Changing an antibody against an AsnC/Lrp protein, step by step

The target is a transcription regulator AsnC/Lrp ligand binding domain-containing protein from Chloroflexota: MKAYVLVVANPGATKAVYAALSEVKGVTACHEVMGPYDIVAEIDVEDLADVPPILSDHIRTIPGVESTTSLVTFPE

The starting antibody Fv has a heavy chain (HC) and a light chain (LC), each numbered sequentially: VH: EVQLLESGGGLVQPGGSLRLSCAASGFTSSDYQMHWVRQAPGKGLEWVSSIYSDGDRTYYNYKVKGRFTISRDNSKNTLYLQMNSLRAEDTAVYYCARDGRYYIDIWGQGTMVTVSS VL: DIQMTQSPSSVSASVGDRVTITCRASQGISKLLAWYQQKPGKAPKLLIYAASKLQSGVPSRFSGSGSGTDFTLTISSLQPEDFATYYCQQDLRWPLTFGQGTRLEIK

All structures and binding outcomes here are predictions, with no experimental measurements behind them.

Step 1. What do LC Ser30→Asn and LC Leu92→Ser do?

Prediction: Predicted affinity decreases, so the starting design stays. LC Ser30 in CDR-L1 rests against target Pro53, while LC Leu92 in CDR-L3 touches target His58 and shares a backbone hydrogen bond with target Lys25. The variant cannot be placed reliably on the target, leaving its contacts unknown.

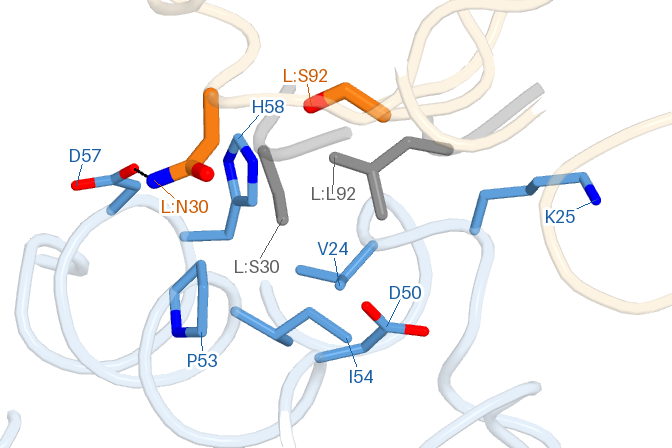
LC Ser30→Asn and Leu92→Ser near target Lys25, Pro53 and His58, with old side chains gray, new ones orange and target residues blue. Throughout, dashed lines are the polar contacts of just the one model drawn; some don't hold up in repeat predictions, and the text doesn't count them.

Step 2. How about LC Tyr49→His with LC Arg93→Leu?

Prediction: The pair increases predicted affinity, and both changes carry forward. In the framework, LC His49 only grazes target Glu46, where tyrosine lay against it. LC position 93 trades contact with target His58 for target Val24. Leucine against valine is a plausible hydrophobic gain, though neither change is tested alone.

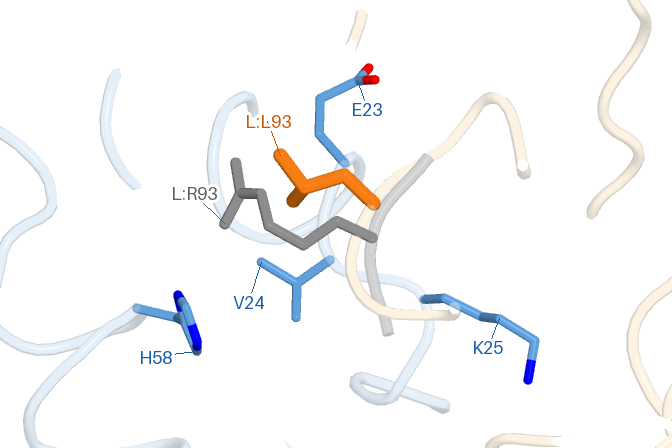
LC Arg93→Leu near target Val24 and His58.

Step 3. What follows from LC Ile29→Tyr and LC Leu93→Val?

Prediction: Predicted affinity decreases sharply, and neither is kept. No dependable complex emerges. The shorter valine may fall short of target Val24, or tyrosine may crowd CDR-L1, where isoleucine only brushes target His58.

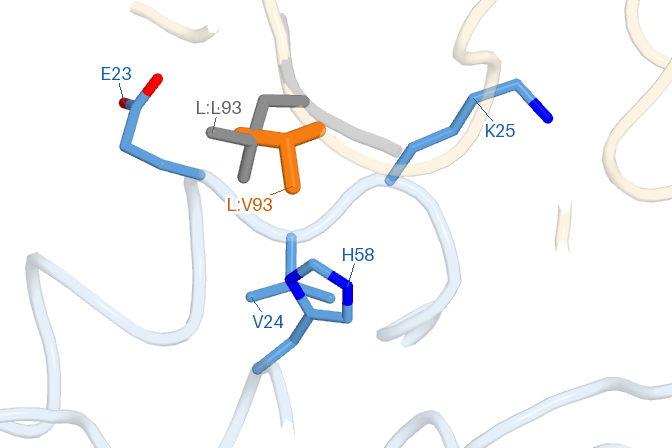
LC Leu93→Val beside target Val24 and His58.

Step 4. What does LC Gly28→Arg do alone?

Prediction: Predicted affinity increases, making this the best design so far. Glycine has no lasting contact, whereas arginine lies against target Asp57, forms a salt bridge with it and hydrogen-bonds through its backbone to target His58. A long, positive side chain seems well suited to this acidic spot on a helix. Hydrogen bonds also appear elsewhere, including HC Gln33 to target Lys25 and LC Ser30 to target Asp50.

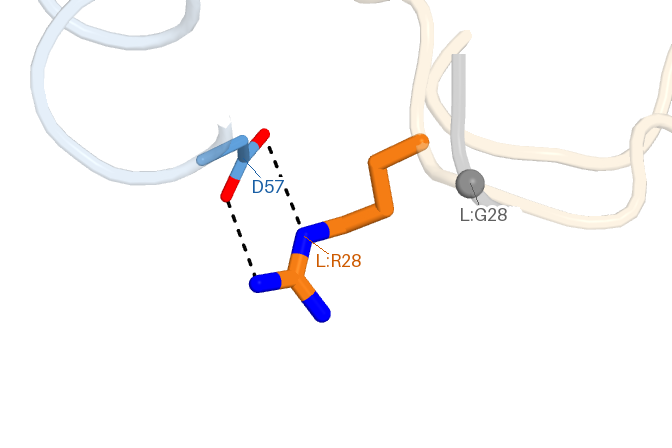
LC Gly28→Arg with target Asp57.

Step 5. Where do HC Asp56→Ser and LC Ser30→Ile lead?

Prediction: They decrease predicted affinity and are set aside. HC position 56 makes no stable contact in either form. LC Ile30 keeps target Pro53 and adds target Ile54, but cannot hydrogen-bond to target Asp50. HC Gln33 and HC Tyr52 also lose their hydrogen bonds to target Lys25, and these losses may outweigh the added hydrophobic contact.

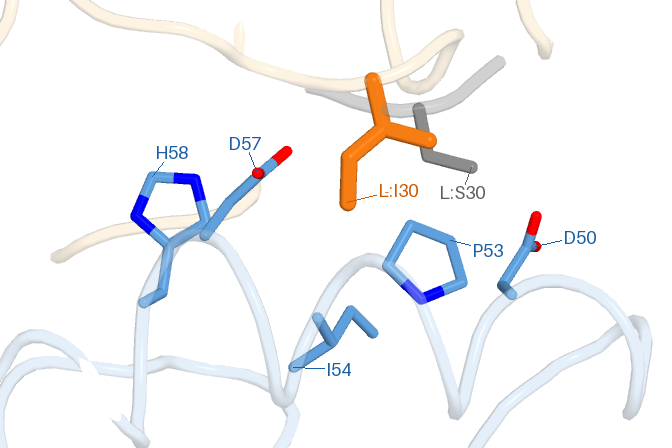
LC Ser30→Ile near target Asp50, Pro53 and Ile54.

Step 6. What happens with HC Tyr102→Ile and LC Leu92→Ile?

Prediction: Predicted affinity decreases, and both are dropped. LC Ile92 reproduces leucine's contacts. In CDR-H3, HC Ile102 still touches target Val45 but gives up target Gly26 and a hydrogen bond to the backbone of target Asp44. That suggests, without proving, that losing the tyrosine is the greater cost.

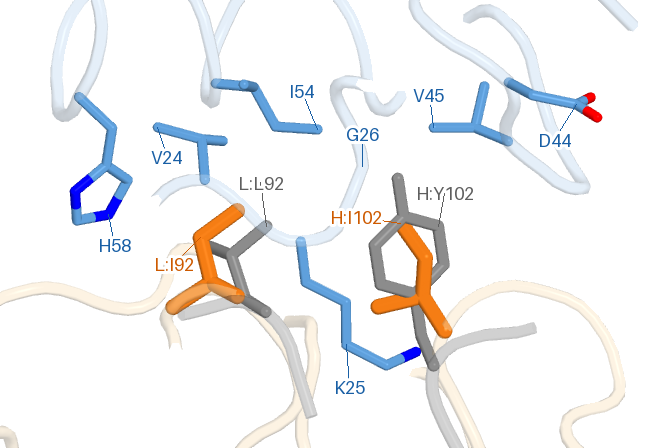
HC Tyr102→Ile and LC Leu92→Ile among target Asp44, Val45, Ile54 and His58.

Step 7. How does the design respond to HC Arg57→Tyr and LC Leu92→His?

Prediction: A large decrease in predicted affinity rules the pair out. HC Arg57 in CDR-H2 hydrogen-bonds to the backbone of target Val27 and Thr28, while tyrosine finds no steady partner. LC His92 only skims the target, losing leucine's backbone bond to target Lys25 and its fit against target Ile54 and His58. The antibody shifts, perhaps because two anchors go at once.

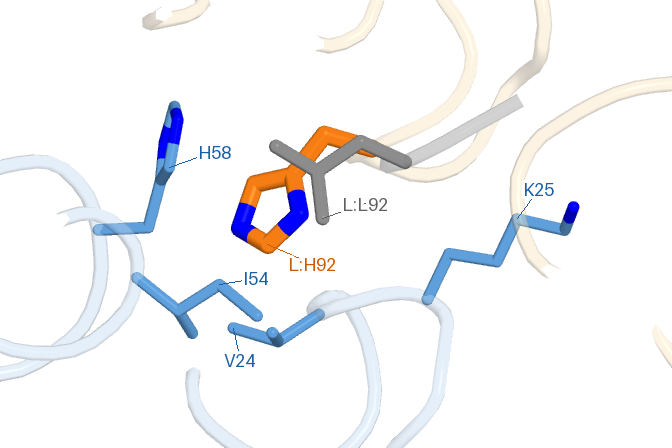
LC Leu92→His near target Lys25, Ile54 and His58.

Step 8. What about LC Leu32→Tyr with LC Leu92→Trp?

Prediction: Predicted affinity decreases steeply, so the leucines stay. Both lie against target Ile54, and LC Leu32 also meets target Asp50. Two aromatic rings may be too bulky here, but the modelled complex is too uncertain to show it.

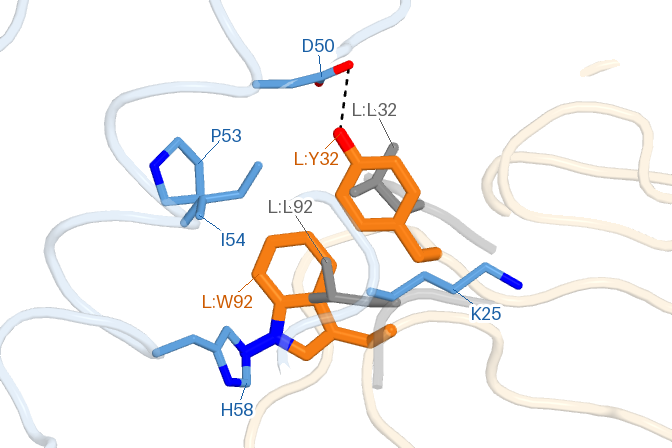
LC Leu32→Tyr and Leu92→Trp around target Asp50, Ile54 and His58.

Step 9. What comes of LC Arg28→Lys and LC Leu93→Asn?

Prediction: Together they greatly decrease predicted affinity and are discarded. There is no trustworthy placement to inspect. Lysine keeps the charge but may not match arginine's fit with target Asp57, and polar asparagine may poorly replace leucine against target Val24 and His58.

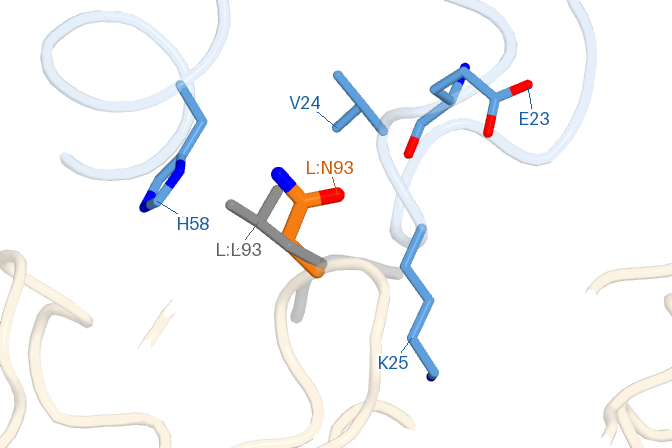
LC Leu93→Asn beside target Val24 and His58.

Step 10. How do HC His35→Lys and HC Tyr103→Phe fare?

Prediction: Predicted affinity decreases, leaving the best design so far unchanged. HC His35 in CDR-H1 hardly touches target Lys25, and its replacement puts a positive charge close to that positive side chain. Repulsion is a reasonable explanation, especially as HC Gln33 and LC Leu96 lose hold of the same lysine. HC position 103 gives up only a faint contact with target Glu46.

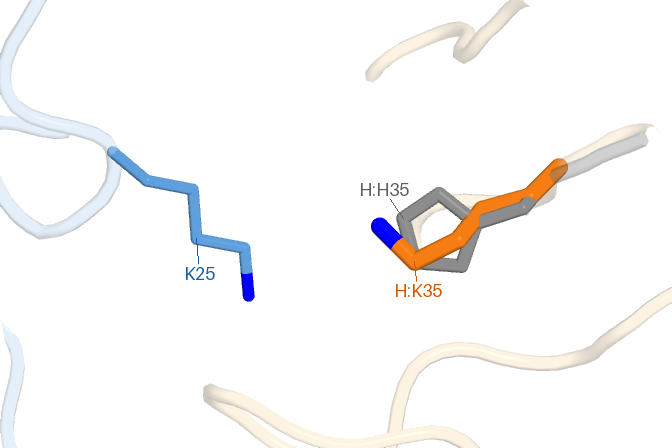
HC His35→Lys with target Lys25.

Step 11. What is the effect of LC Ser30→Thr alone?

Prediction: It decreases predicted affinity, so serine stays. Threonine still touches target Pro53 but, despite having a hydroxyl, misses the hydrogen bond to target Asp50. It appears to give up a polar contact and gain nothing in return.

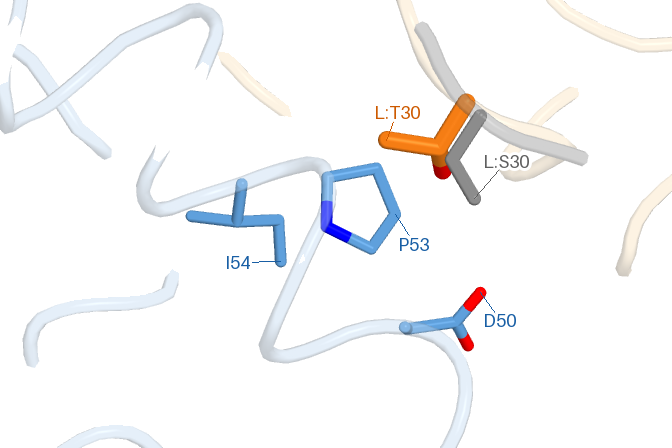
LC Ser30→Thr near target Asp50 and Pro53.

Step 12. What do HC Tyr102→Leu and LC His49→Tyr bring?

Prediction: Predicted affinity decreases markedly, and neither carries forward. Like isoleucine, HC Leu102 retains only target Val45. LC His49 hydrogen-bonds to target Glu46 in the best design so far, whereas the restored tyrosine scarcely reaches it. Both changes remove hydrogen bonds to one acidic stretch, which may explain the result.

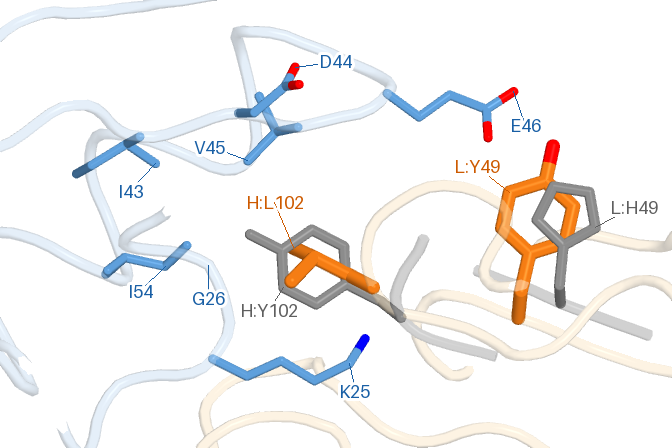
HC Tyr102→Leu and LC His49→Tyr along target Asp44, Val45 and Glu46.

Step 13. And HC Tyr102→Arg with LC Leu96→Tyr?

Prediction: The decrease in predicted affinity is large, and the pair is dropped. Arginine might seem a match for target Asp44, but it replaces a ring that sits against target Gly26 and Val45. Tyrosine may also crowd target Lys25, which LC Leu96 touches. Without a reliable complex, these remain guesses.

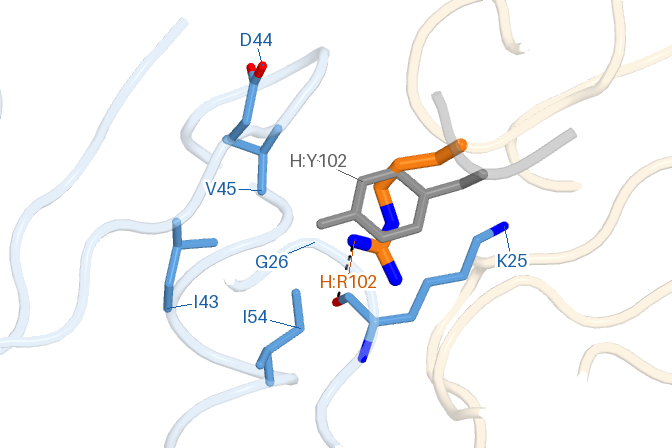
HC Tyr102→Arg near target Gly26, Asp44 and Val45.

Step 14. What results from HC Arg101→Tyr and LC Trp94→Gln?

Prediction: Predicted affinity decreases strongly, so both originals stay. The new contacts are unresolved. Neutral tyrosine cannot replace the salt bridge from HC Arg101 to target Asp44, and glutamine lacks the broad ring that LC Trp94 lays against target Glu23 and Lys25. Either loss could matter.

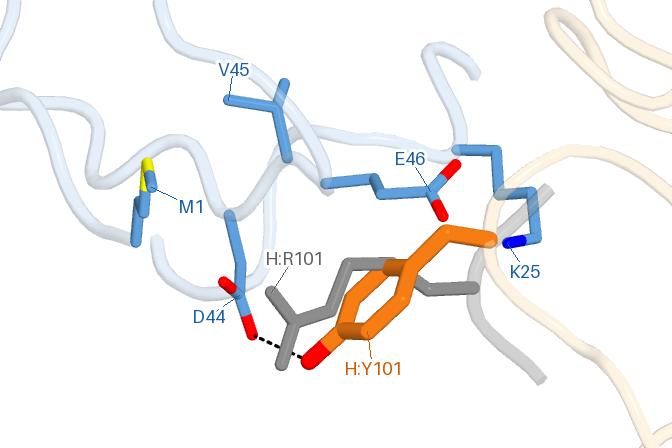
HC Arg101→Tyr near target Asp44, Val45 and Glu46.

Step 15. How about HC Gly100→Asp with LC Ser30→Ile?

Prediction: Predicted affinity increases sharply, and both changes join the best design so far. HC position 100 has no steady target contact before or after. LC Ile30 again trades the hydrogen bond to target Asp50 for contact with target Ile54. Meanwhile, HC Tyr102 gains hydrogen bonds to target Asp44 and the backbone of target Met1, as HC Arg101 sheds some contacts.

The same isoleucine accompanied a decrease in step 5, so its partner change seems to matter. Aspartate is less flexible than glycine and may reshape CDR-H3, but direct contacts do not establish its role.

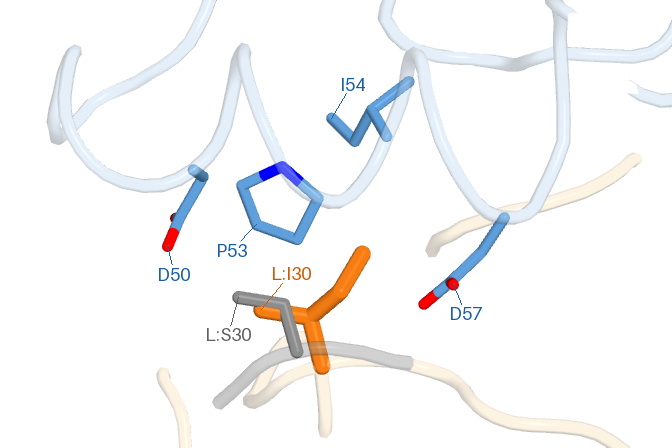
LC Ser30→Ile beside target Asp50, Pro53 and Ile54.

Step 16. What happens with LC Arg28→Asn and LC Ala50→Met?

Prediction: These decrease predicted affinity and are not kept. LC Asn28 preserves the backbone bond to target His58 but offers target Asp57 a hydrogen bond in place of a salt bridge. In CDR-L2, LC Met50 makes fuller contact with target Glu46 than alanine, apparently without making up for the lost charge pair.

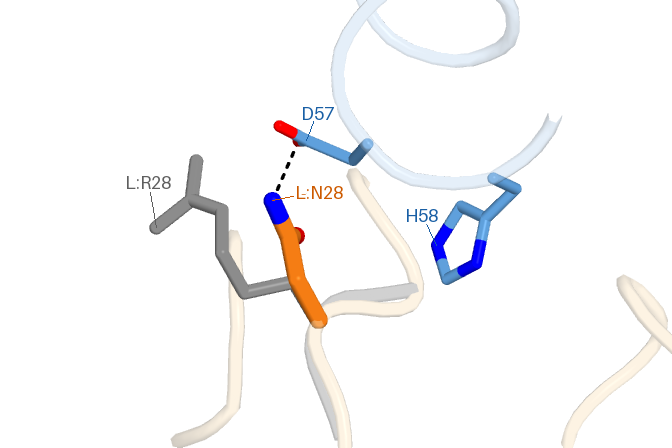
LC Arg28→Asn with target Asp57 and His58.

Step 17. How do HC Tyr102→Leu and LC His49→Tyr behave in the updated design?

Prediction: Once again predicted affinity decreases steeply, and both are rejected. HC Leu102 contacts target Lys25, Gly26 and Val45 but loses the hydrogen bonds to target Met1 and Asp44. LC Tyr49 touches target Glu46 without histidine's hydrogen bond. Touch alone seems a poor substitute for polar contacts here.

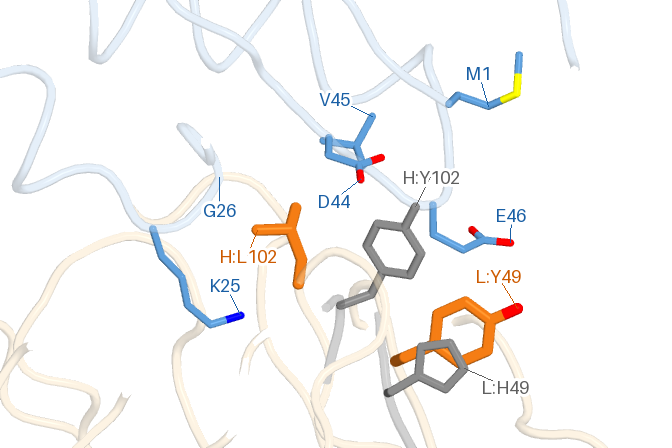
HC Tyr102→Leu and LC His49→Tyr near target Met1, Asp44 and Glu46.

The best design overall comes from step 15, with predicted affinity far above the start and a confidently modelled interface. It carries HC Gly100→Asp and LC Gly28→Arg, Ser30→Ile, Tyr49→His and Arg93→Leu: VH: EVQLLESGGGLVQPGGSLRLSCAASGFTSSDYQMHWVRQAPGKGLEWVSSIYSDGDRTYYNYKVKGRFTISRDNSKNTLYLQMNSLRAEDTAVYYCARDDRYYIDIWGQGTMVTVSS VL: DIQMTQSPSSVSASVGDRVTITCRASQRIIKLLAWYQQKPGKAPKLLIHAASKLQSGVPSRFSGSGSGTDFTLTISSLQPEDFATYYCQQDLLWPLTFGQGTRLEIK

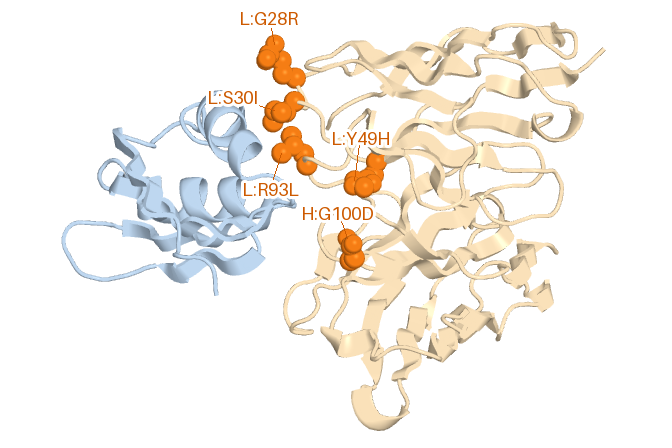
The final complex, with the target pale blue, the antibody pale orange and side chains that differ from the start as orange spheres.

So what does this target want? The predictions favor an acidic, close-fitting site for target Lys25, with salt bridges from HC Asp99 and LC Asp91, hydrogen bonds from HC Gln33 and Tyr52, and walls formed by LC Trp94 and Leu96. For the target's acidic residues they favor positive or hydrogen-bonding partners: HC Arg101 and Tyr102 for target Asp44, LC His49 and Lys53 for target Glu46, and LC Lys31 for target Asp47 and Asp50. LC Arg28, facing target Asp57, is the only gain isolated by a single change.

They also favor medium-sized hydrophobic side chains at LC positions 30, 92 and 93, against target Val24, Pro53, Ile54 and His58, along with HC Arg57 at the target's backbone and HC Asp100 within CDR-H3. Although the evidence comes from paired changes, the predictions argue against adding positive charge beside target Lys25, putting polar or aromatic residues at LC position 92, and replacing HC Tyr102 or LC Arg28.